The target is a bacterial winged helix-turn-helix domain-containing protein: MAVPTYDLFIEPVLRYLAAHPEGVSAKDAHEAAADVLCVSDEDRQELLPSGAQLIYKNRAGWAHDRLKRAGLSSSPRRGTWKILRRDLIL

The starting binder is a nanobody, numbered sequentially along its chain: QWQLVESGGGLVQAGGSLRLSCTASGFTVSTSIVGWYRQTAGNEREWVAFILISGVTLYADSVKGRFTISRDNAKNTVYLQMNSLKPEDTAVYYCATIGGGGGGGISWGQGTPVTVSS

Here is the predicted structure of the unmutated complex.
């Protein structure tokens, strides 16, 4: 099946960040969210039409962008995603 | 095509209650993370409460125990029950989703003003 839309990645990404409040690598967050969404190994190989990026990584990235704009997470440095509110209980 | 409409704001005495409503059209609230922000004059919007797709609720510390967010999927509506209101809760309250738009920002409603008098 196809990779879910980025809005379906939002909650899995948020839960992963909340479970690791010290911060995570973007790569680990991509994989954790894809695992929760049951993205198959085959679907994790699909590229954007441009060929520049894997679709599931791109969609997880947009999900995190929304979490940052919502004030729930940050990118303290390139490739690191971190929850902003340590008191979130998920 | 898609929009959020807030309602239920108004003037209320401290200690009172209000219920805000946020009705969505053009998308389904049960497949989105929907929540409430508030903004006072001269300040940034701050998040207040969210309901996740799973139904799990999140609250800012300043409102925990006083506010309750809920979802009625049949009406495509999210509610914010505000109890034990304080003058500090005076703000314009906005309903928002943090999904649904492409590389854009958060999708916002028009806002509903709440004034809590002391």

All structures and binding effects here are computed predictions, and experiments might show something different.

Problem: Would swapping the starting nanobody for its G100I mutant improve predicted binding?

Solution: No, it is a setback. G100, in the binder's CDR3 loop, makes a backbone hydrogen bond to target Y6, whereas the mutant cannot be placed reliably on the target. A branched side chain may crowd or constrain the loop. G100 stays.

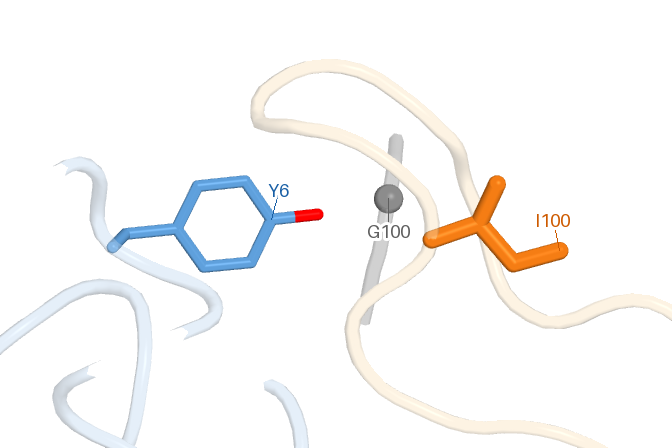
G100I beside target Y6, with the old residue in gray, the new in orange and the target's residues in blue. Each close-up shows one of several predicted models, with close polar atoms joined by dashes; a bond that most other predictions lack is treated as absent in the text.

Problem: Would the T31S mutant be expected to outcompete the starting design?

Solution: Plausibly not; they look evenly matched. Neither threonine nor serine at this CDR1 position keeps a consistent contact with the target, so the lost methyl group probably matters little. T31 stays.

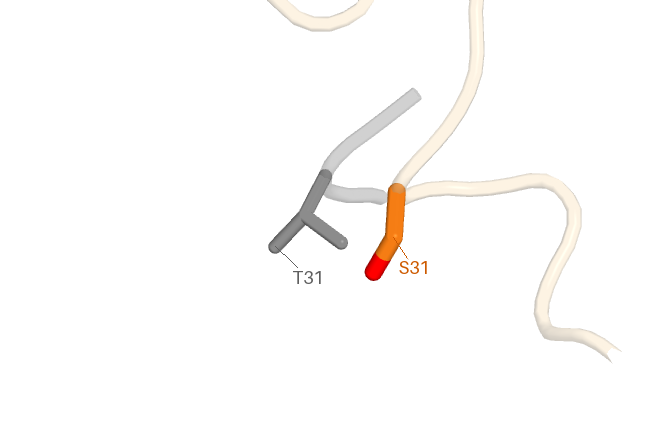
T31S, with no target residue near enough to draw.

Problem: Is L52Q predicted to strengthen or weaken binding?

Solution: It is predicted to weaken it. L52, in CDR2, rests against E11 and L14 on a target helix, and with glutamine the binding arrangement becomes uncertain. A polar amide is probably a poor partner for the nonpolar L14. We keep L52.

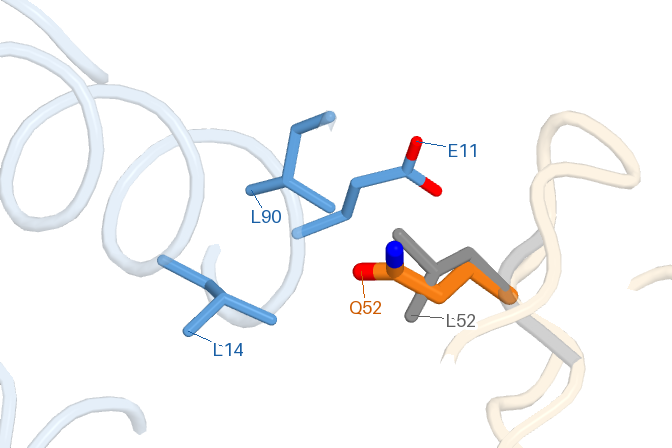
L52Q laid onto the earlier design's pose, near target E11, L14 and L90.

Problem: Should we expect G99P to boost binding?

Solution: No, expect a decline. G99, in CDR3, only grazes target Y6, D7 and I10, yet the mutant finds no convincing fit. Proline restricts the backbone and adds a ring, and either could disturb the loop. G99 remains.

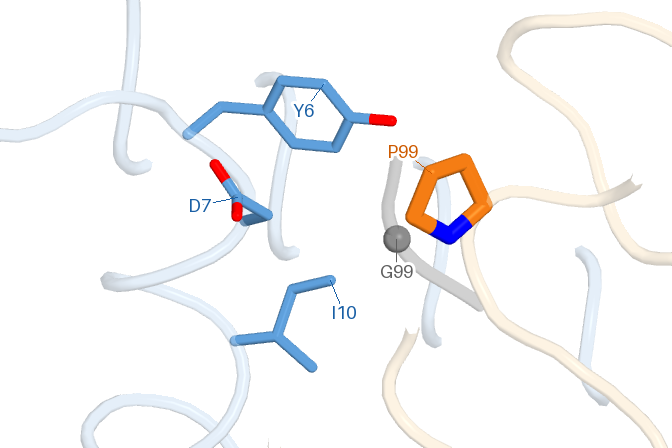
G99P with target Y6, D7 and I10.

Problem: Would adopting L52S improve our modelled hold on the target?

Solution: No, it loses ground. Leucine's contacts with target E11 and L14 give way to an ill-defined complex. Small serine and longer glutamine both fare worse, suggesting that this position needs hydrophobic surface. Leucine is retained.

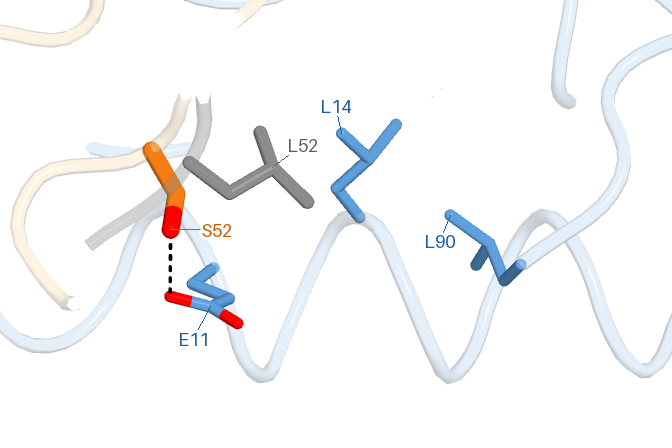
L52S with target E11, L14 and L90.

Problem: Would the V56T mutant be predicted to outcompete the starting design?

Solution: Yes, plausibly it would. V56, in CDR2, merely brushes target R15, while threonine hydrogen bonds to it. Threonine keeps valine's branched shape but trades a methyl for a hydroxyl, which suits arginine. That apparently outweighs a lost contact between binder W47 and target L88. V56T is carried forward.

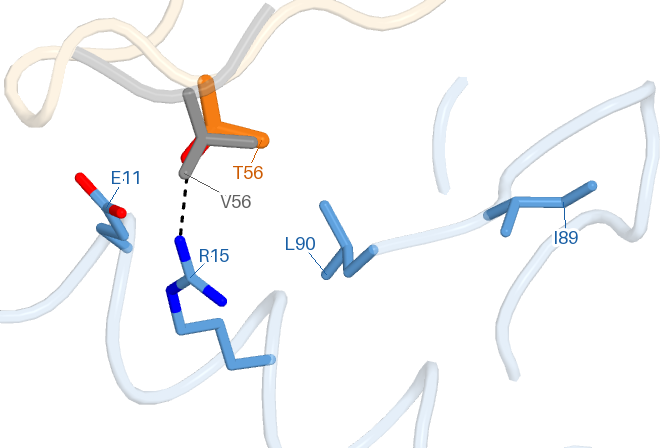
V56T with target E11, R15, I89 and L90.

Problem: Is adding G99E predicted to strengthen or weaken binding?

Solution: It is predicted to weaken it greatly. Glycine's faint contacts with target Y6, D7 and I10 are replaced by no dependable arrangement. Since proline also loses here, the loop may need glycine's size or flexibility, and repulsion from D7 could add to glutamate's cost. G99 stays.

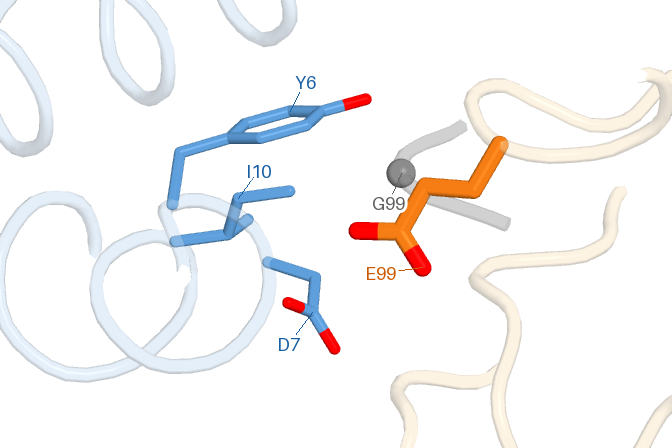
G99E with target Y6, D7 and I10.

Problem: Should we expect G103D to boost binding?

Solution: No, expect essentially no change. Glycine and aspartate at this CDR3 position both just skim target R66. Although aspartate and arginine carry opposite charges, no salt bridge appears. The substitution is not taken up.

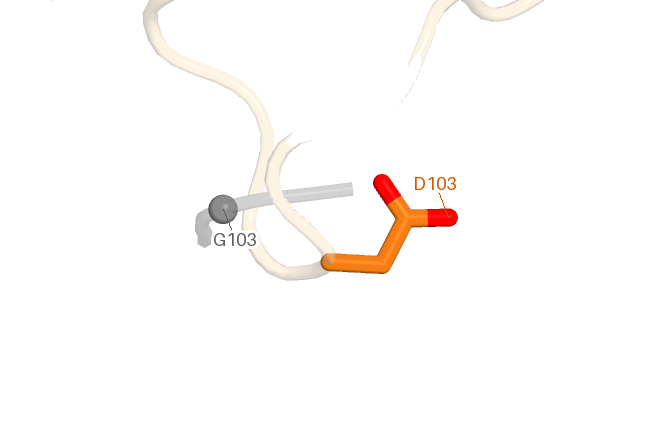
G103D, with the old binder laid onto the new pose and no target residue close enough to draw.

Problem: Would swapping the best design so far for its I98L mutant improve predicted binding?

Solution: Yes, it is an improvement. Both residues sit against target A70, but L98 also makes a backbone hydrogen bond to target R66. Leucine is similarly hydrophobic and branches farther from the main chain, which may let CDR3 settle more favorably. We continue with V56T+I98L.

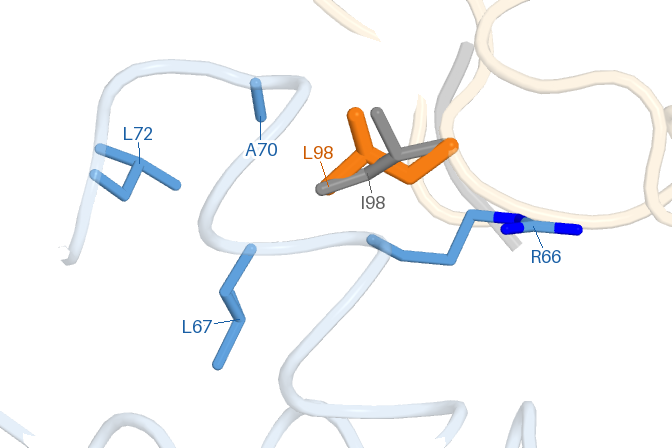
I98L with target R66, L67, A70 and L72.

Problem: Would the G104D mutant be expected to outcompete the best design so far?

Solution: Probably not; the two look level. G104, in CDR3, lightly touches target R66, and aspartate touches target R69 just as lightly. The new charge seems to find no firm partner, and G104 stays.

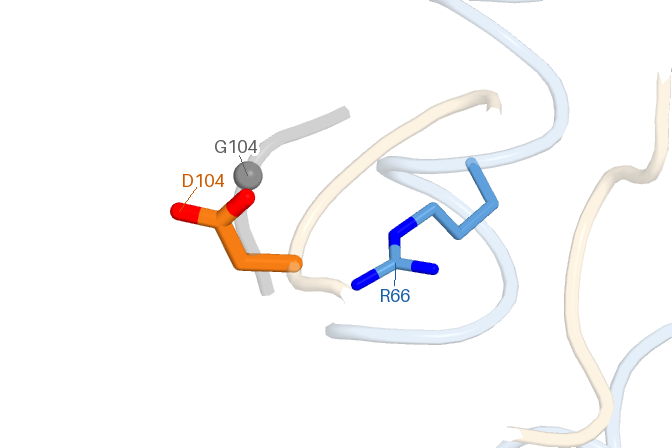
G104D beside target R66.

Problem: Is L58A predicted to strengthen or weaken binding?

Solution: Neither; predicted binding stays about the same. L58, in CDR2, lies against target L90, while alanine scarcely reaches L88, I89 and L90. Elsewhere, binder I33 gains contact with target E11, binder L52 meets target L90, and binder I53 forms a backbone hydrogen bond to E11, but binder L98 loses its bond to target R66. Gains and losses may cancel. L58 is retained.

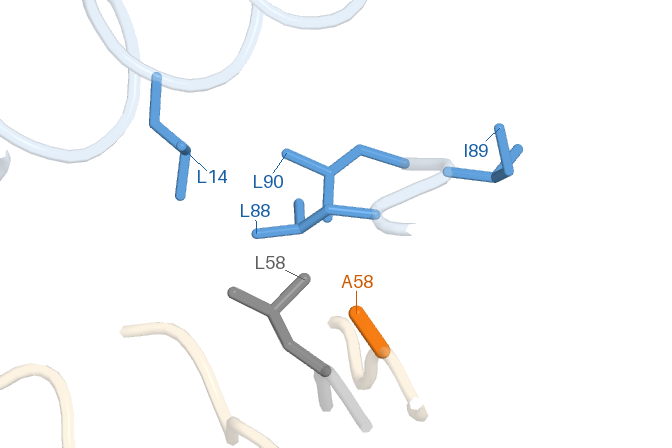
L58A with target L14, L88, I89 and L90.

Problem: Should we expect S54Y to boost binding?

Solution: No, expect a steep decline. S54, in CDR2, hydrogen bonds to target E11, and the tyrosine mutant has no trustworthy placement. Tyrosine also has a hydroxyl, but holds it at the end of a large ring that probably cannot fit where serine does. We keep S54.

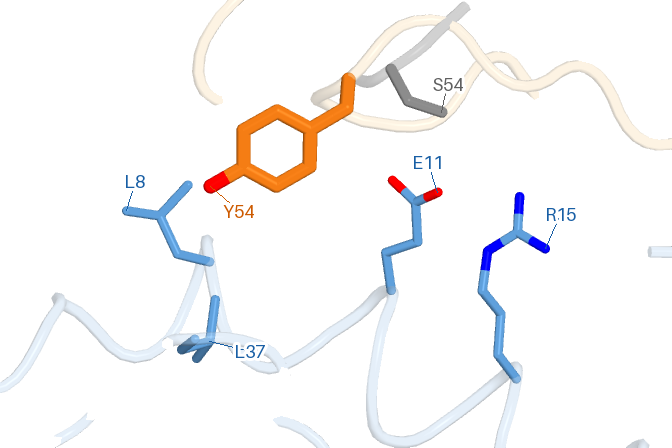
S54Y with target L8, E11, R15 and L37.

Problem: Would moving to the G100R mutant improve computed binding?

Solution: No, it is a step back. G100 now has only glancing contact with target Y6 and D7, while arginine forms a salt bridge with D7, so the contacts do not explain the loss. Together with G100I, it suggests that glycine's compactness or backbone freedom matters here. G100 stays.

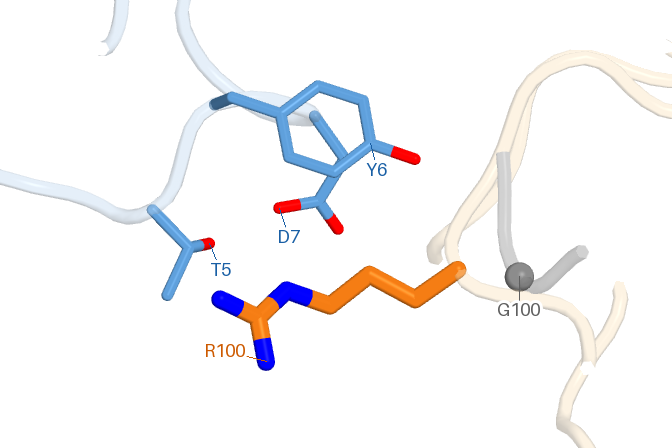
G100R with target T5, Y6 and D7.

Problem: Would G103D, now made on V56T+I98L, be predicted to outcompete the best design so far?

Solution: Yes, plausibly it would. In this background G103 has a backbone hydrogen bond to target R66, whereas aspartate only brushes it, so the contacts do not account for the gain. Longer-range attraction to the arginine may help. The same substitution is neutral without I98L, so its value seems to depend on the rest of the loop. We continue with V56T+I98L+G103D.

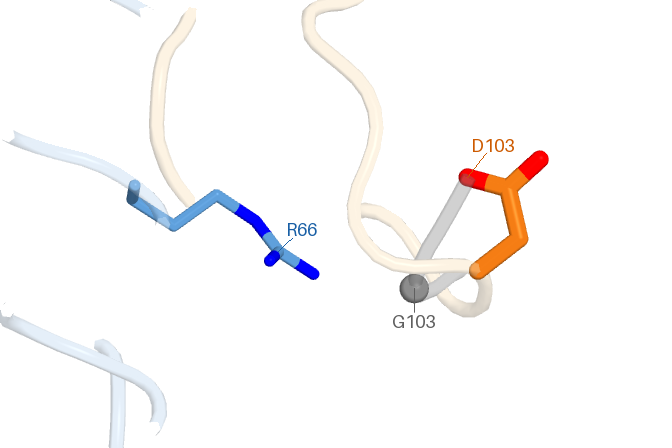
G103D beside target R66.

Problem: Is L98Y predicted to strengthen or weaken binding?

Solution: It is predicted to weaken it sharply. L98 nestles against target A70 and makes a backbone hydrogen bond to target R66, while the mutant settles into no clear position. Isoleucine and leucine both fit here, so tyrosine's polar-tipped ring is probably too large. L98 remains.

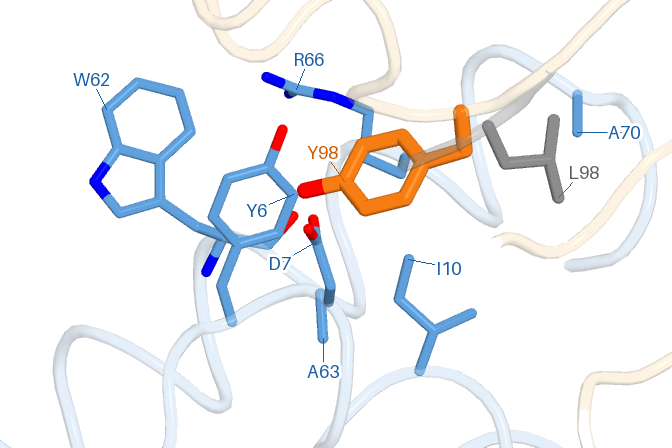
L98Y laid onto the earlier design's pose, among target residues including I10, W62, R66 and A70.

Problem: Should we expect L58I to boost binding?

Solution: Yes, a boost is likely. Leucine contacts target L88 and L90, while isoleucine contacts L72 and L88, and neighboring binder Y59 gains a backbone hydrogen bond to target R85. The different branching may fit this leucine-rich patch better and position the adjacent backbone. L58I is carried forward.

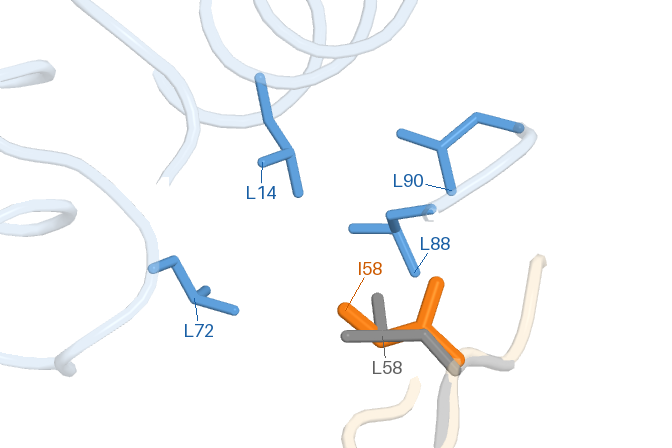
L58I with target L14, L72, L88 and L90.

The best design overall is V56T+L58I+I98L+G103D, which has a confidently modelled interface and is predicted to bind far better than the start: QWQLVESGGGLVQAGGSLRLSCTASGFTVSTSIVGWYRQTAGNEREWVAFILISGTTIYADSVKGRFTISRDNAKNTVYLQMNSLKPEDTAVYYCATLGGGGDGGISWGQGTPVTVSS

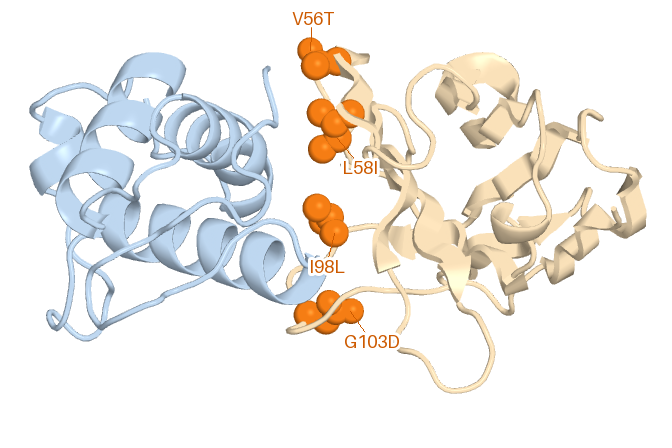
The final complex, with the target in pale blue, the binder in pale orange and the substituted side chains as orange spheres.

The predictions favor a hydrophobic center. Binder I33 and L98 cover target I10; binder Y37, L98 and I106 surround target A70, with Y37 hydrogen bonding to its backbone; and binder W47, F50 and I58 meet target L72. Shape matters as well: among the residues tried, leucine does best at binder positions 52 and 98, and isoleucine at 58.

Around that center, they favor small hydroxyl side chains, with binder S54 bonding to target E11 and binder T56 to target R15. Target R85 takes a backbone hydrogen bond from binder Y59 and a salt bridge from binder D61. Aspartate at binder position 103 helps once L98 is present.

On the binder, the predictions argue against polar residues at 52, tyrosine at 54 or 98, and replacing the glycines at 99 and 100, even for a new salt bridge.